The target was a bacterial N-acetyltransferase: MSSDEITITNNPEKGRYETTVDGKLALLEYRDAGGQRYYTHTEVPPALEGRGIGSRLACAALDEAQAQQLSIVPLCPFVRSYIDRHPEYKPLVKF

The starting nanobody, numbered sequentially like the target, was: QVQLVETGGGLVQAGGSLRLSCAASGNTSGIDIMGWYRQAPGKQRELVAAITTRRYPAYADSVQGRFTISRDNAKNAVYLQMNSLTPEDTAVYFCNALSRPPGNPSLAEEYWGQGTQVTVSS

Structure prediction before any mutation:
């Protein structure tokens, strides 16, 4: 399966966006509190690095936040860097 | 179930420094985010800094480079070092903790301290 066909799923039971590629789990964790979504951790297994999977996770998470007009707190360094490169998401950030 | 106690507030001249401390007690095993909010008179409460159990810190733009948040996971404590203070930093500073309930990990319970006053004179 090519990287263009990777499916990102929001798993609210585990508080994370996730995808499994080649039997390996990549994820972006979040917590909802006080009307805000806190992005806390991003993890892409080393074997999957360089395939854009982290960016796909961040894109899916931030697109959903934008569509729902959520206020977000990007504690995860990966998500912060992604927002720096994609400033259209900056209006969602609560700082 | 969780109690937060802030210390370290007070009066300081512009350009000075203060260090805030906050300790959590009670059922602290689920706490994964701690941080500081502040509220100036007539203004909305705003997030100043937050930090995860992995020690990933984040800061409001207005304090970036001047404030440093840190945490001691063993003590369930969070600290805010505030340098180069200006009168615009005058506010009540509240410690905050988000606890992850076991049955619904995407939601968090919020806990708040009673606040500590920081006053920066010109």
């Amino acid at each position: 399966m090519s990287s263009d066909e990777i499916t990102i799923t929001n798993n609210p039971e585990k508080g994370r966006y996730e995808t499994t590629v080649d039997g390996k789990l990549a994820l972006l964790e979040y917590r909802d509190a006080g009307g805000q979504r806190y992005y806390t951790h991003t993890e892409v297994p080393p074997a999957l690095e360089g395939r854009g999977i982290g960016s796909r996770l961040a894109c899916a998470a931030l697109d959903e936040a934008q569509a729902q007009q959520l206020s977000i707190v990007p504690l995860c360094p990966f998500v912060r860097s992604y927002i720096d490169r994609h400033p259209e998401y900056k209006p969602l950030v609560k700082f | 179930q969780v109690q937060l106690v802030e210390t370290g507030g007070g009066l300081v001249q512009a350009g000075g420094s203060l260090r805030l401390s906050c300790a959590a007690s009670g059922n602290t095993s689920g706490i994964d985010i701690m941080g500081w909010y502040r509220q100036a008179p007539g203004k909305q409460r705003e997030l100043v800094a937050a930090i995860t159990t992995r020690r990933y810190p984040a800061y409001a733009d207005s304090v970036q480079g001047r404030f440093t948040i840190s945490r001691d996971n063993a003590k369930n404590a969070v600290y805010l070092q505030m340098n180069s203070l200006t009168p615009e930093d005058t506010a009540v500073y509240f410690c905050n903790a988000l606890s992850r309930p076991p049955g619904n990990p995407s939601l968090a319970e919020e806990y708040w301290g009673q606040g500590t006053q920081v006053t920066v004179s010109s």

All structures and outcomes here were computed, and no affinity was measured.

With A108R in CDR3, the prediction came down to weaker binding. Binder Ala108 had formed a backbone hydrogen bond with target Asp32. Arginine kept it but lay against target Arg31, so repulsion between like charges was a plausible cause. Framework contacts with target Gln36 and Val73 also dropped out. The starting design remained the parent.

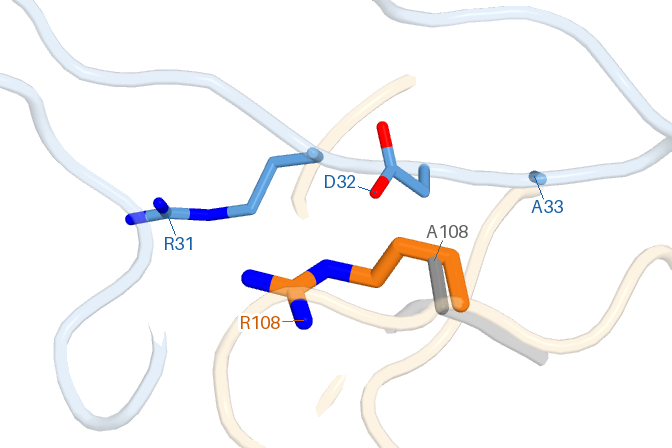
A108R beside target Arg31, Asp32 and Ala33, with the old side chain gray, the new one orange and target residues blue. Dashes in these pictures mark polar contacts in a single prediction; the description keeps to bonds found in a majority of the models.

I33V/N104D was binding-neutral in the model and was not kept. In CDR1, Ile33 had packed against target Arg31, Tyr38, Thr40 and Leu75, while the shorter valine reached only Tyr38 and Leu75. In CDR3, Asn104 had grazed target Pro12, and aspartate found no lasting partner. Binder Pro105 also lost its backbone bond to target Arg31.

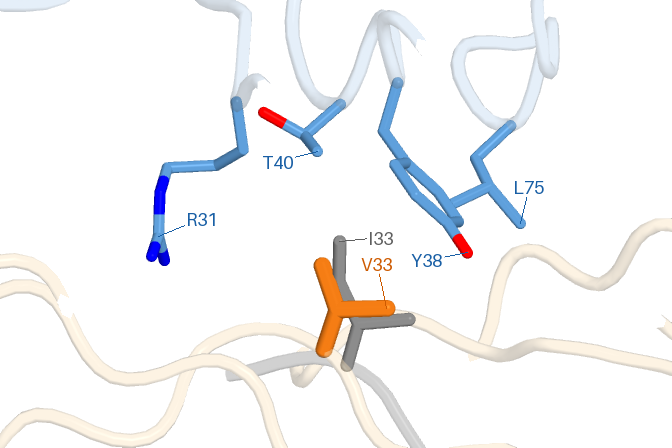
I33V with target Arg31, Tyr38, Thr40 and Leu75.

The binder with L98H/R100E/S106N, all in CDR3, was expected to bind less avidly than the parent, which stayed. His98 kept leucine's packing on target Ala33 and Tyr38, and Glu100 turned a like-charge pairing with target Arg31 into a salt bridge. However, Asn106 retained only serine's hydrogen bond to the target Pro12 backbone, losing the packing on Pro12 and Tyr30 and the backbone bond to target Asp32. Binder Pro105 and Ala108 lost backbone bonds too. The loosened loop may have outweighed the better charge match.

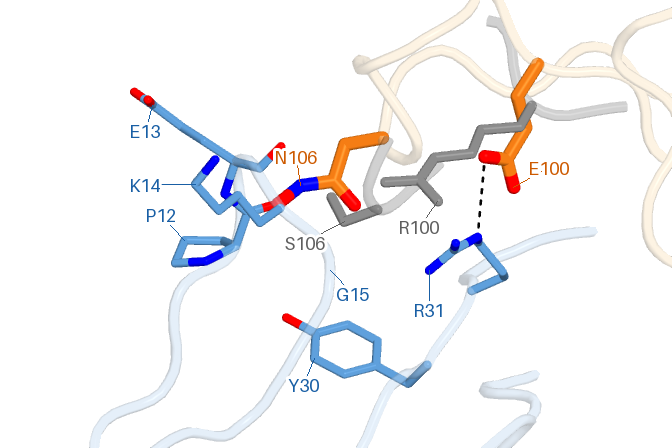
S106N and R100E with target Pro12 through Gly15, Tyr30 and Arg31.

A58S/P105D/S106M probably made no difference to binding and was set aside. In CDR2, Ser58 kept alanine's contact with target Leu75 but not Phe95. Asp105 traded proline's packing on target Glu13 for a backbone hydrogen bond to it. Met106 lost serine's bond to target Pro12 but preserved the packing on Pro12 and Tyr30 and the backbone bond to target Asp32. Gains and losses may have cancelled.

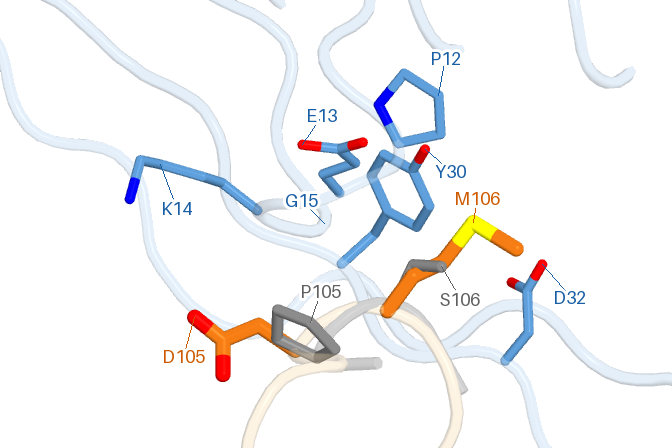
S106M and P105D with target Pro12 through Gly15, Tyr30 and Asp32.

For R54N in CDR2, predicted binding came out about the same. Arg54 had rested on target His41, whereas asparagine made no stable contact, and binder Tyr37 lost its hydrogen bond to target Gln36. The His41 packing apparently contributed little in this parent, which was retained.

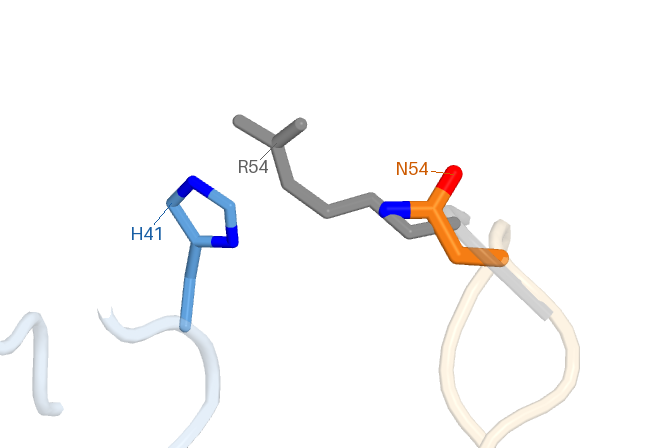
R54N near target His41.

R54Q/Y56I/A58W, all in CDR2, was a large predicted loss and was dropped. Gln54 left target His41, and Ile56 gave up tyrosine's packing on target Pro77, only brushing Arg80. Trp58 touched target Leu75, but both it and binder Ala60 were now out of contact with Phe95. Binder Ser106 also came off target Pro12. Tryptophan may have been too bulky for alanine's place, though it was not tested alone.

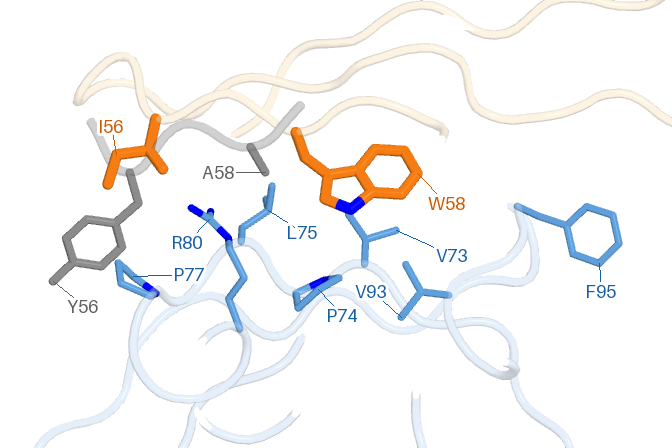
A58W and Y56I with target residues including Leu75, Pro77, Arg80 and Phe95.

The binder with P101N/P105S in CDR3 was expected to bind more avidly than the parent. Position 101 had no lasting target contact with either residue. Pro105 had packed on target Glu13 and Lys14, with a backbone bond to Arg31. Serine kept the Lys14 and Arg31 contacts and bonded to the Glu13 backbone through both its main chain and its hydroxyl. Binder Ser106 gained a backbone bond to target Pro12, although Tyr37 lost its bond to target Gln36. Proline cannot donate a hydrogen bond, so serine plausibly paired better with this target loop. Both mutations entered the new parent.

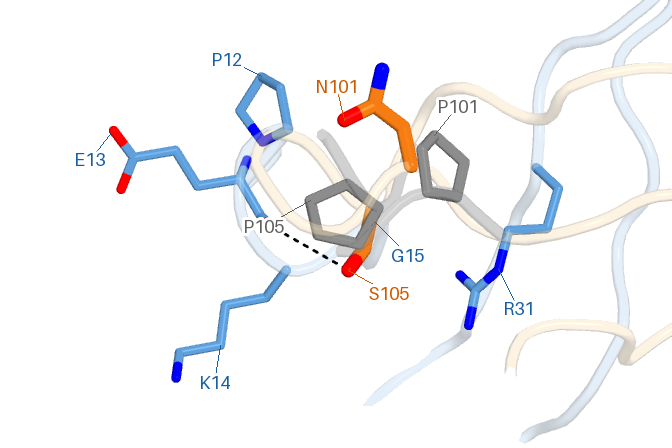
P105S and P101N with target Pro12 through Gly15 and Arg31.

N104F/S105P probably left binding unchanged and was not adopted. Restoring proline removed the hydrogen bonds from position 105 to target Glu13 and Arg31, leaving packing on Glu13 and Lys14. Phe104 packed on Glu13, which asparagine had only skimmed, and binder Arg54 gained a hydrogen bond to target His41. These additions may have offset the lost bonds.

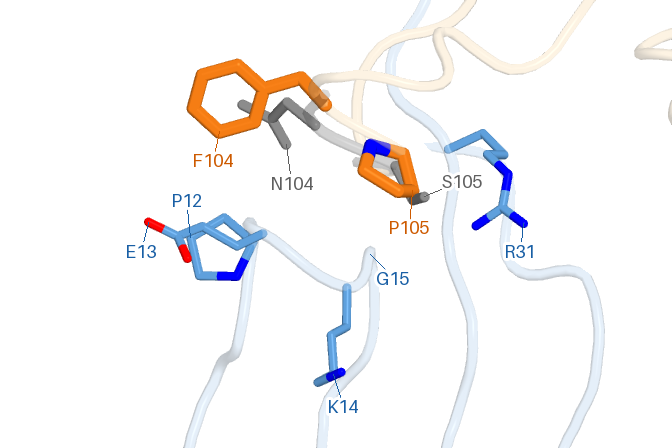
S105P and N104F with target Pro12 through Gly15 and Arg31.

With N104V, the model's verdict was tighter binding. Valine, like asparagine, made only glancing contact with target Pro12 and Glu13, so the contacts did not explain the gain. Val104 was carried forward.

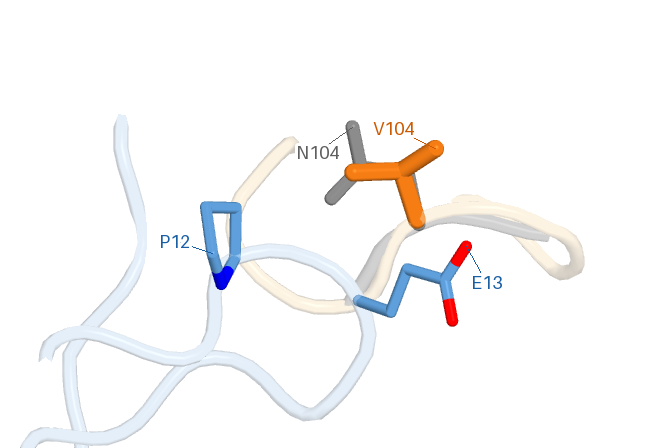
N104V beside target Pro12 and Glu13.

Y56L/P57W/L98Y was a large computed loss for binding and was discarded. In this parent, Tyr56 had packed on target Thr40 and Pro77 and hydrogen-bonded to His41, while leucine kept only Pro77. Trp57 preserved the backbone bond to target Arg80, and Tyr98 still lay on target Ala33 and Tyr38, but binder Glu110 came off Ala33. The lost tyrosine contacts or the added bulk at 57 and 98 could have been responsible.

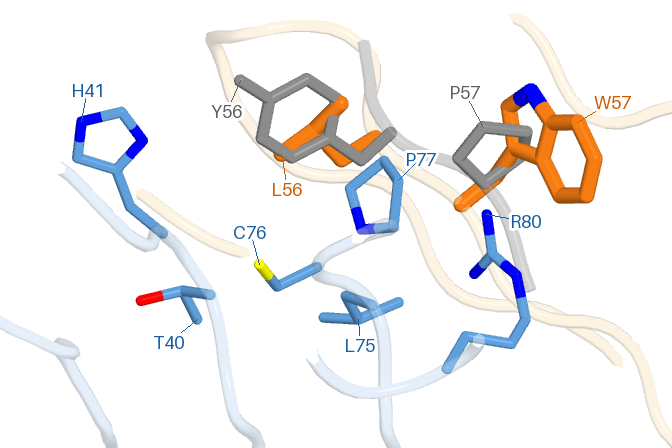
Y56L and P57W with target Thr40, His41, Leu75, Cys76, Pro77 and Arg80.

The binder with S105P alone was predicted to bind less avidly than the parent. Proline packed on target Glu13 and Lys14 and kept the backbone bond to Arg31, but serine's hydrogen bonds to the Glu13 backbone disappeared. This isolated the value of serine over proline and suggested that Phe104 had compensated in the earlier reversion. Ser105 stayed.

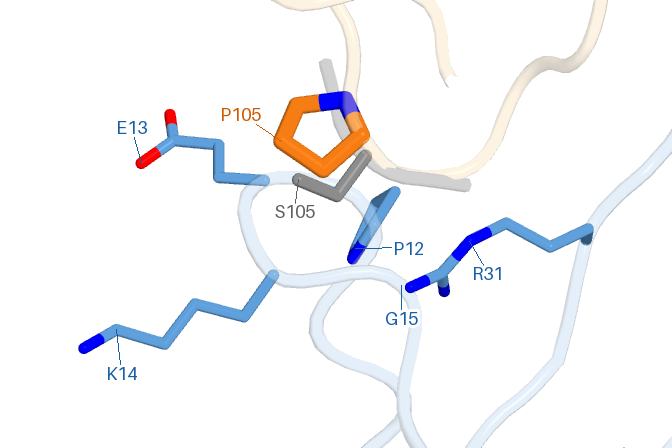
S105P with target Pro12 through Gly15 and Arg31.

D32Y in CDR1 probably impaired binding severely. Binder Asp32 had formed a salt bridge with target Arg31, whereas tyrosine merely packed against it, and binder Arg100 lost its own packing there. An aromatic ring was apparently no substitute for a negative charge, particularly with the positive Arg100 nearby. The parent stood.

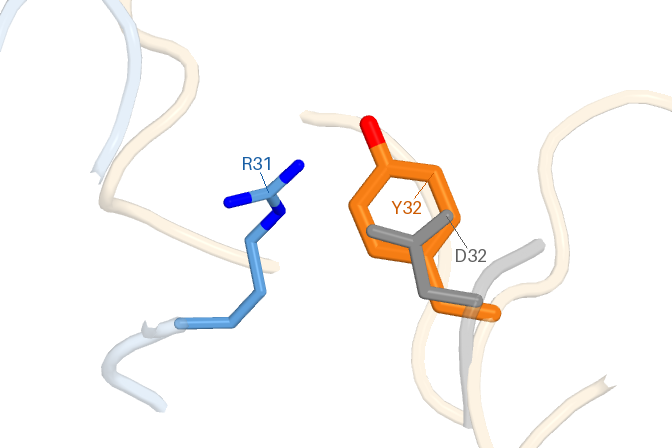
D32Y beside target Arg31.

For R54S/P57R/L98K, the prediction was much weaker binding. In this parent, Arg54 had a salt bridge to target Glu29 and both packed on and hydrogen-bonded to His41, all of which serine lost. Arg57 kept the backbone bond to target Arg80, and Lys98 added a hydrogen bond to target Tyr38 while keeping leucine's packing. The pose shifted, costing binder Thr52, Tyr56 and Ser105 contacts with target Thr40, His41 and Glu13, respectively. New positive charges on an arginine-bearing surface may have contributed. The variant was dropped.

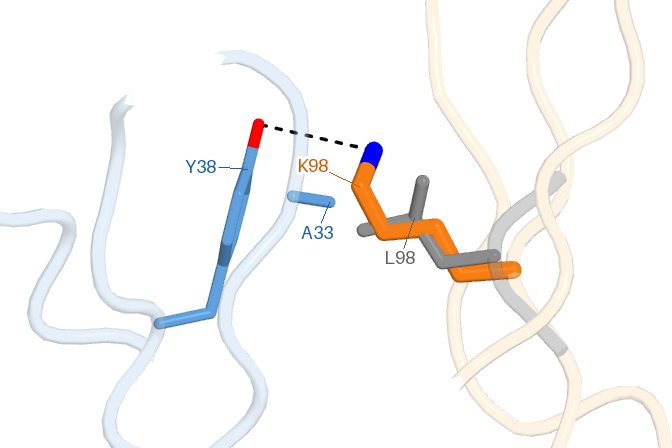
L98K with target Ala33 and Tyr38.

R54Y/Y59Q/S106D was a large predicted loss and was not kept. Tyr54 packed on target His41 without arginine's hydrogen bond or its salt bridge to Glu29. Position 59 only grazed target Phe95 before and after. Asp106 lost all of serine's hold on target Pro12, Tyr30 and Asp32, and binder Ser105 lost its bonds to target Glu13. A carboxylate near the acidic Glu13 and Asp32 of the target may have pushed CDR3 away, though the mutations were not separated.

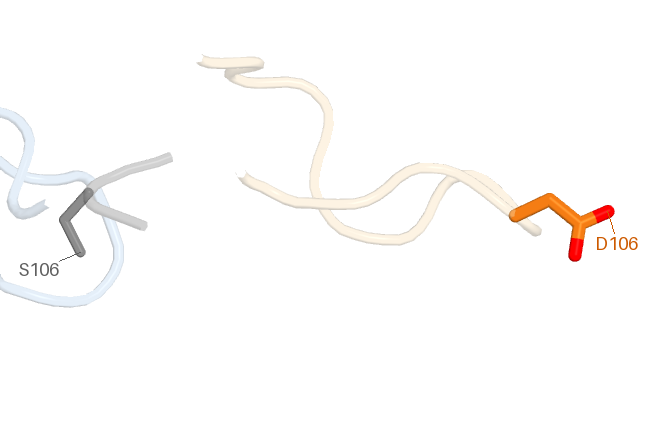
S106D, with the old binder laid onto the new pose and no target residue close enough to be drawn.

The binder with D32E/Y56D/P57A was expected to bind more avidly than the parent. Glu32 maintained the salt bridge to target Arg31, and Ala57 the backbone bond to Arg80. Asp56 still packed on target Pro77 but gave up tyrosine's contacts with Thr40 and His41, which were evidently dispensable here. No new contact explained the gain, and no single mutation could be credited. All three entered the new parent.

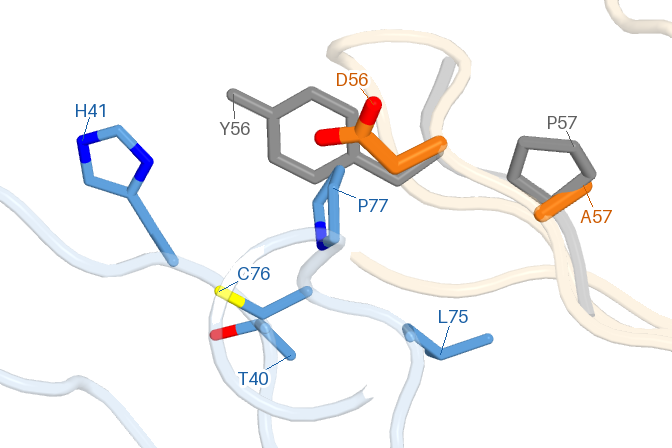
Y56D and P57A with target Thr40, His41, Leu75, Cys76 and Pro77.

T52V/D56V in CDR2 probably impaired binding and was set aside. Thr52 had packed on target Thr40 and Leu75, but valine only brushed Thr40, and Val56 lost aspartate's contact with Pro77. Binder Ile33 came off target Arg31, Tyr38 and Leu75. New framework contacts with target Leu75 and Phe95 apparently did not make up for this.

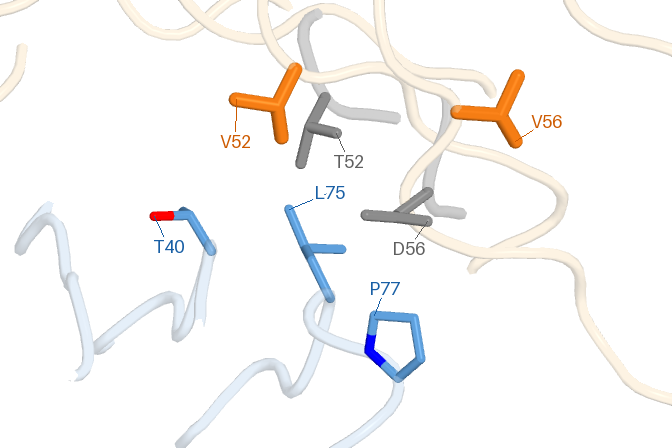
T52V and D56V with target Thr40, Leu75 and Pro77.

With G103R/S105G in CDR3, computed binding was about the same. Arg103, like glycine, hardly reached target Glu13. Gly105 lost serine's side-chain bond and its packing on target Lys14, yet kept the backbone bonds to Glu13 and Arg31, suggesting that the main chain mattered more than the hydroxyl. Binder Ile33 and Thr52 lost packing on target Arg31 and Thr40, respectively. The parent was retained.

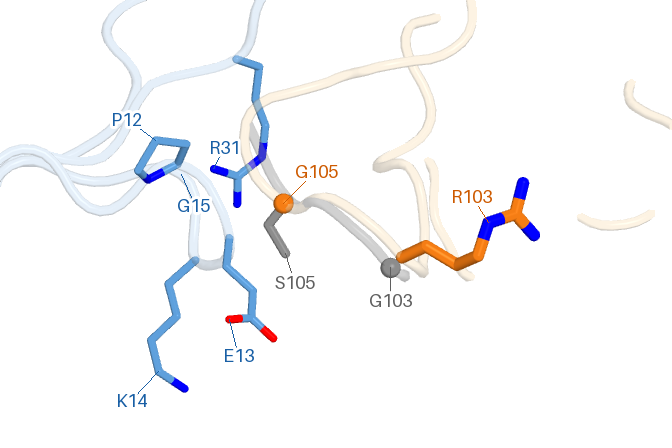
S105G and G103R with target Pro12 through Gly15 and Arg31.

The best design carried D32E/Y56D/P57A/P101N/N104V/P105S. It was predicted to bind far better than the start, with a confidently modelled interface: QVQLVETGGGLVQAGGSLRLSCAASGNTSGIEIMGWYRQAPGKQRELVAAITTRRDAAYADSVQGRFTISRDNAKNAVYLQMNSLTPEDTAVYFCNALSRNPGVSSLAEEYWGQGTQVTVSS

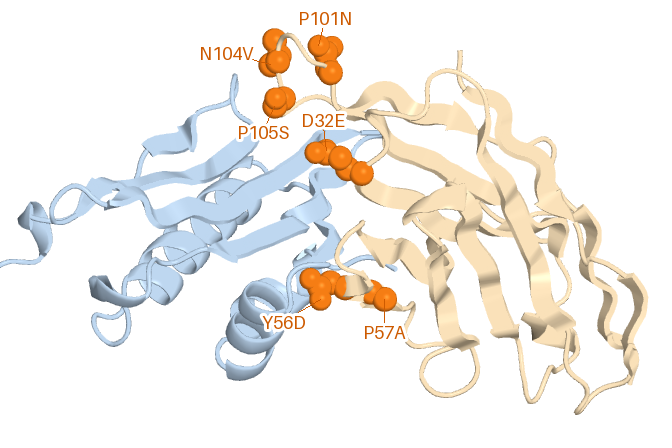
The final complex, with the target pale blue, the binder pale orange and side chains that differ from the start as orange spheres.

Against this target, the predictions favored an acidic residue at binder position 32 to pair with target Arg31, and disfavored tyrosine there or arginine at 108. They also favored a CDR3 backbone hydrogen-bonded to target Pro12, Glu13, Arg31 and Asp32 through positions 105, 106 and 108. Serine served better than proline at 105, and valine better than asparagine at 104. Serine suited 106, where methionine was tolerated, while asparagine and aspartate appeared only in variants with weaker predicted binding.

The rest of the modelled interface relied largely on small or aliphatic side chains. Binder Ile33 and Leu98 lay on target Tyr38, Ile33, Ala50 and Thr52 on Leu75, and Leu47, Ala58 and Ala60 on Phe95. Binder Tyr37 hydrogen-bonded to target Gln36 and Tyr38, Arg54 to His41 and the Ala57 backbone to Arg80, while Asp56 rested on Pro77. Aliphatic residues at 56, bulky or basic ones at 57, tryptophan at 58 and replacements for Leu98 all accompanied predicted losses, but only in combination with other mutations, so the case for avoiding each remained tentative.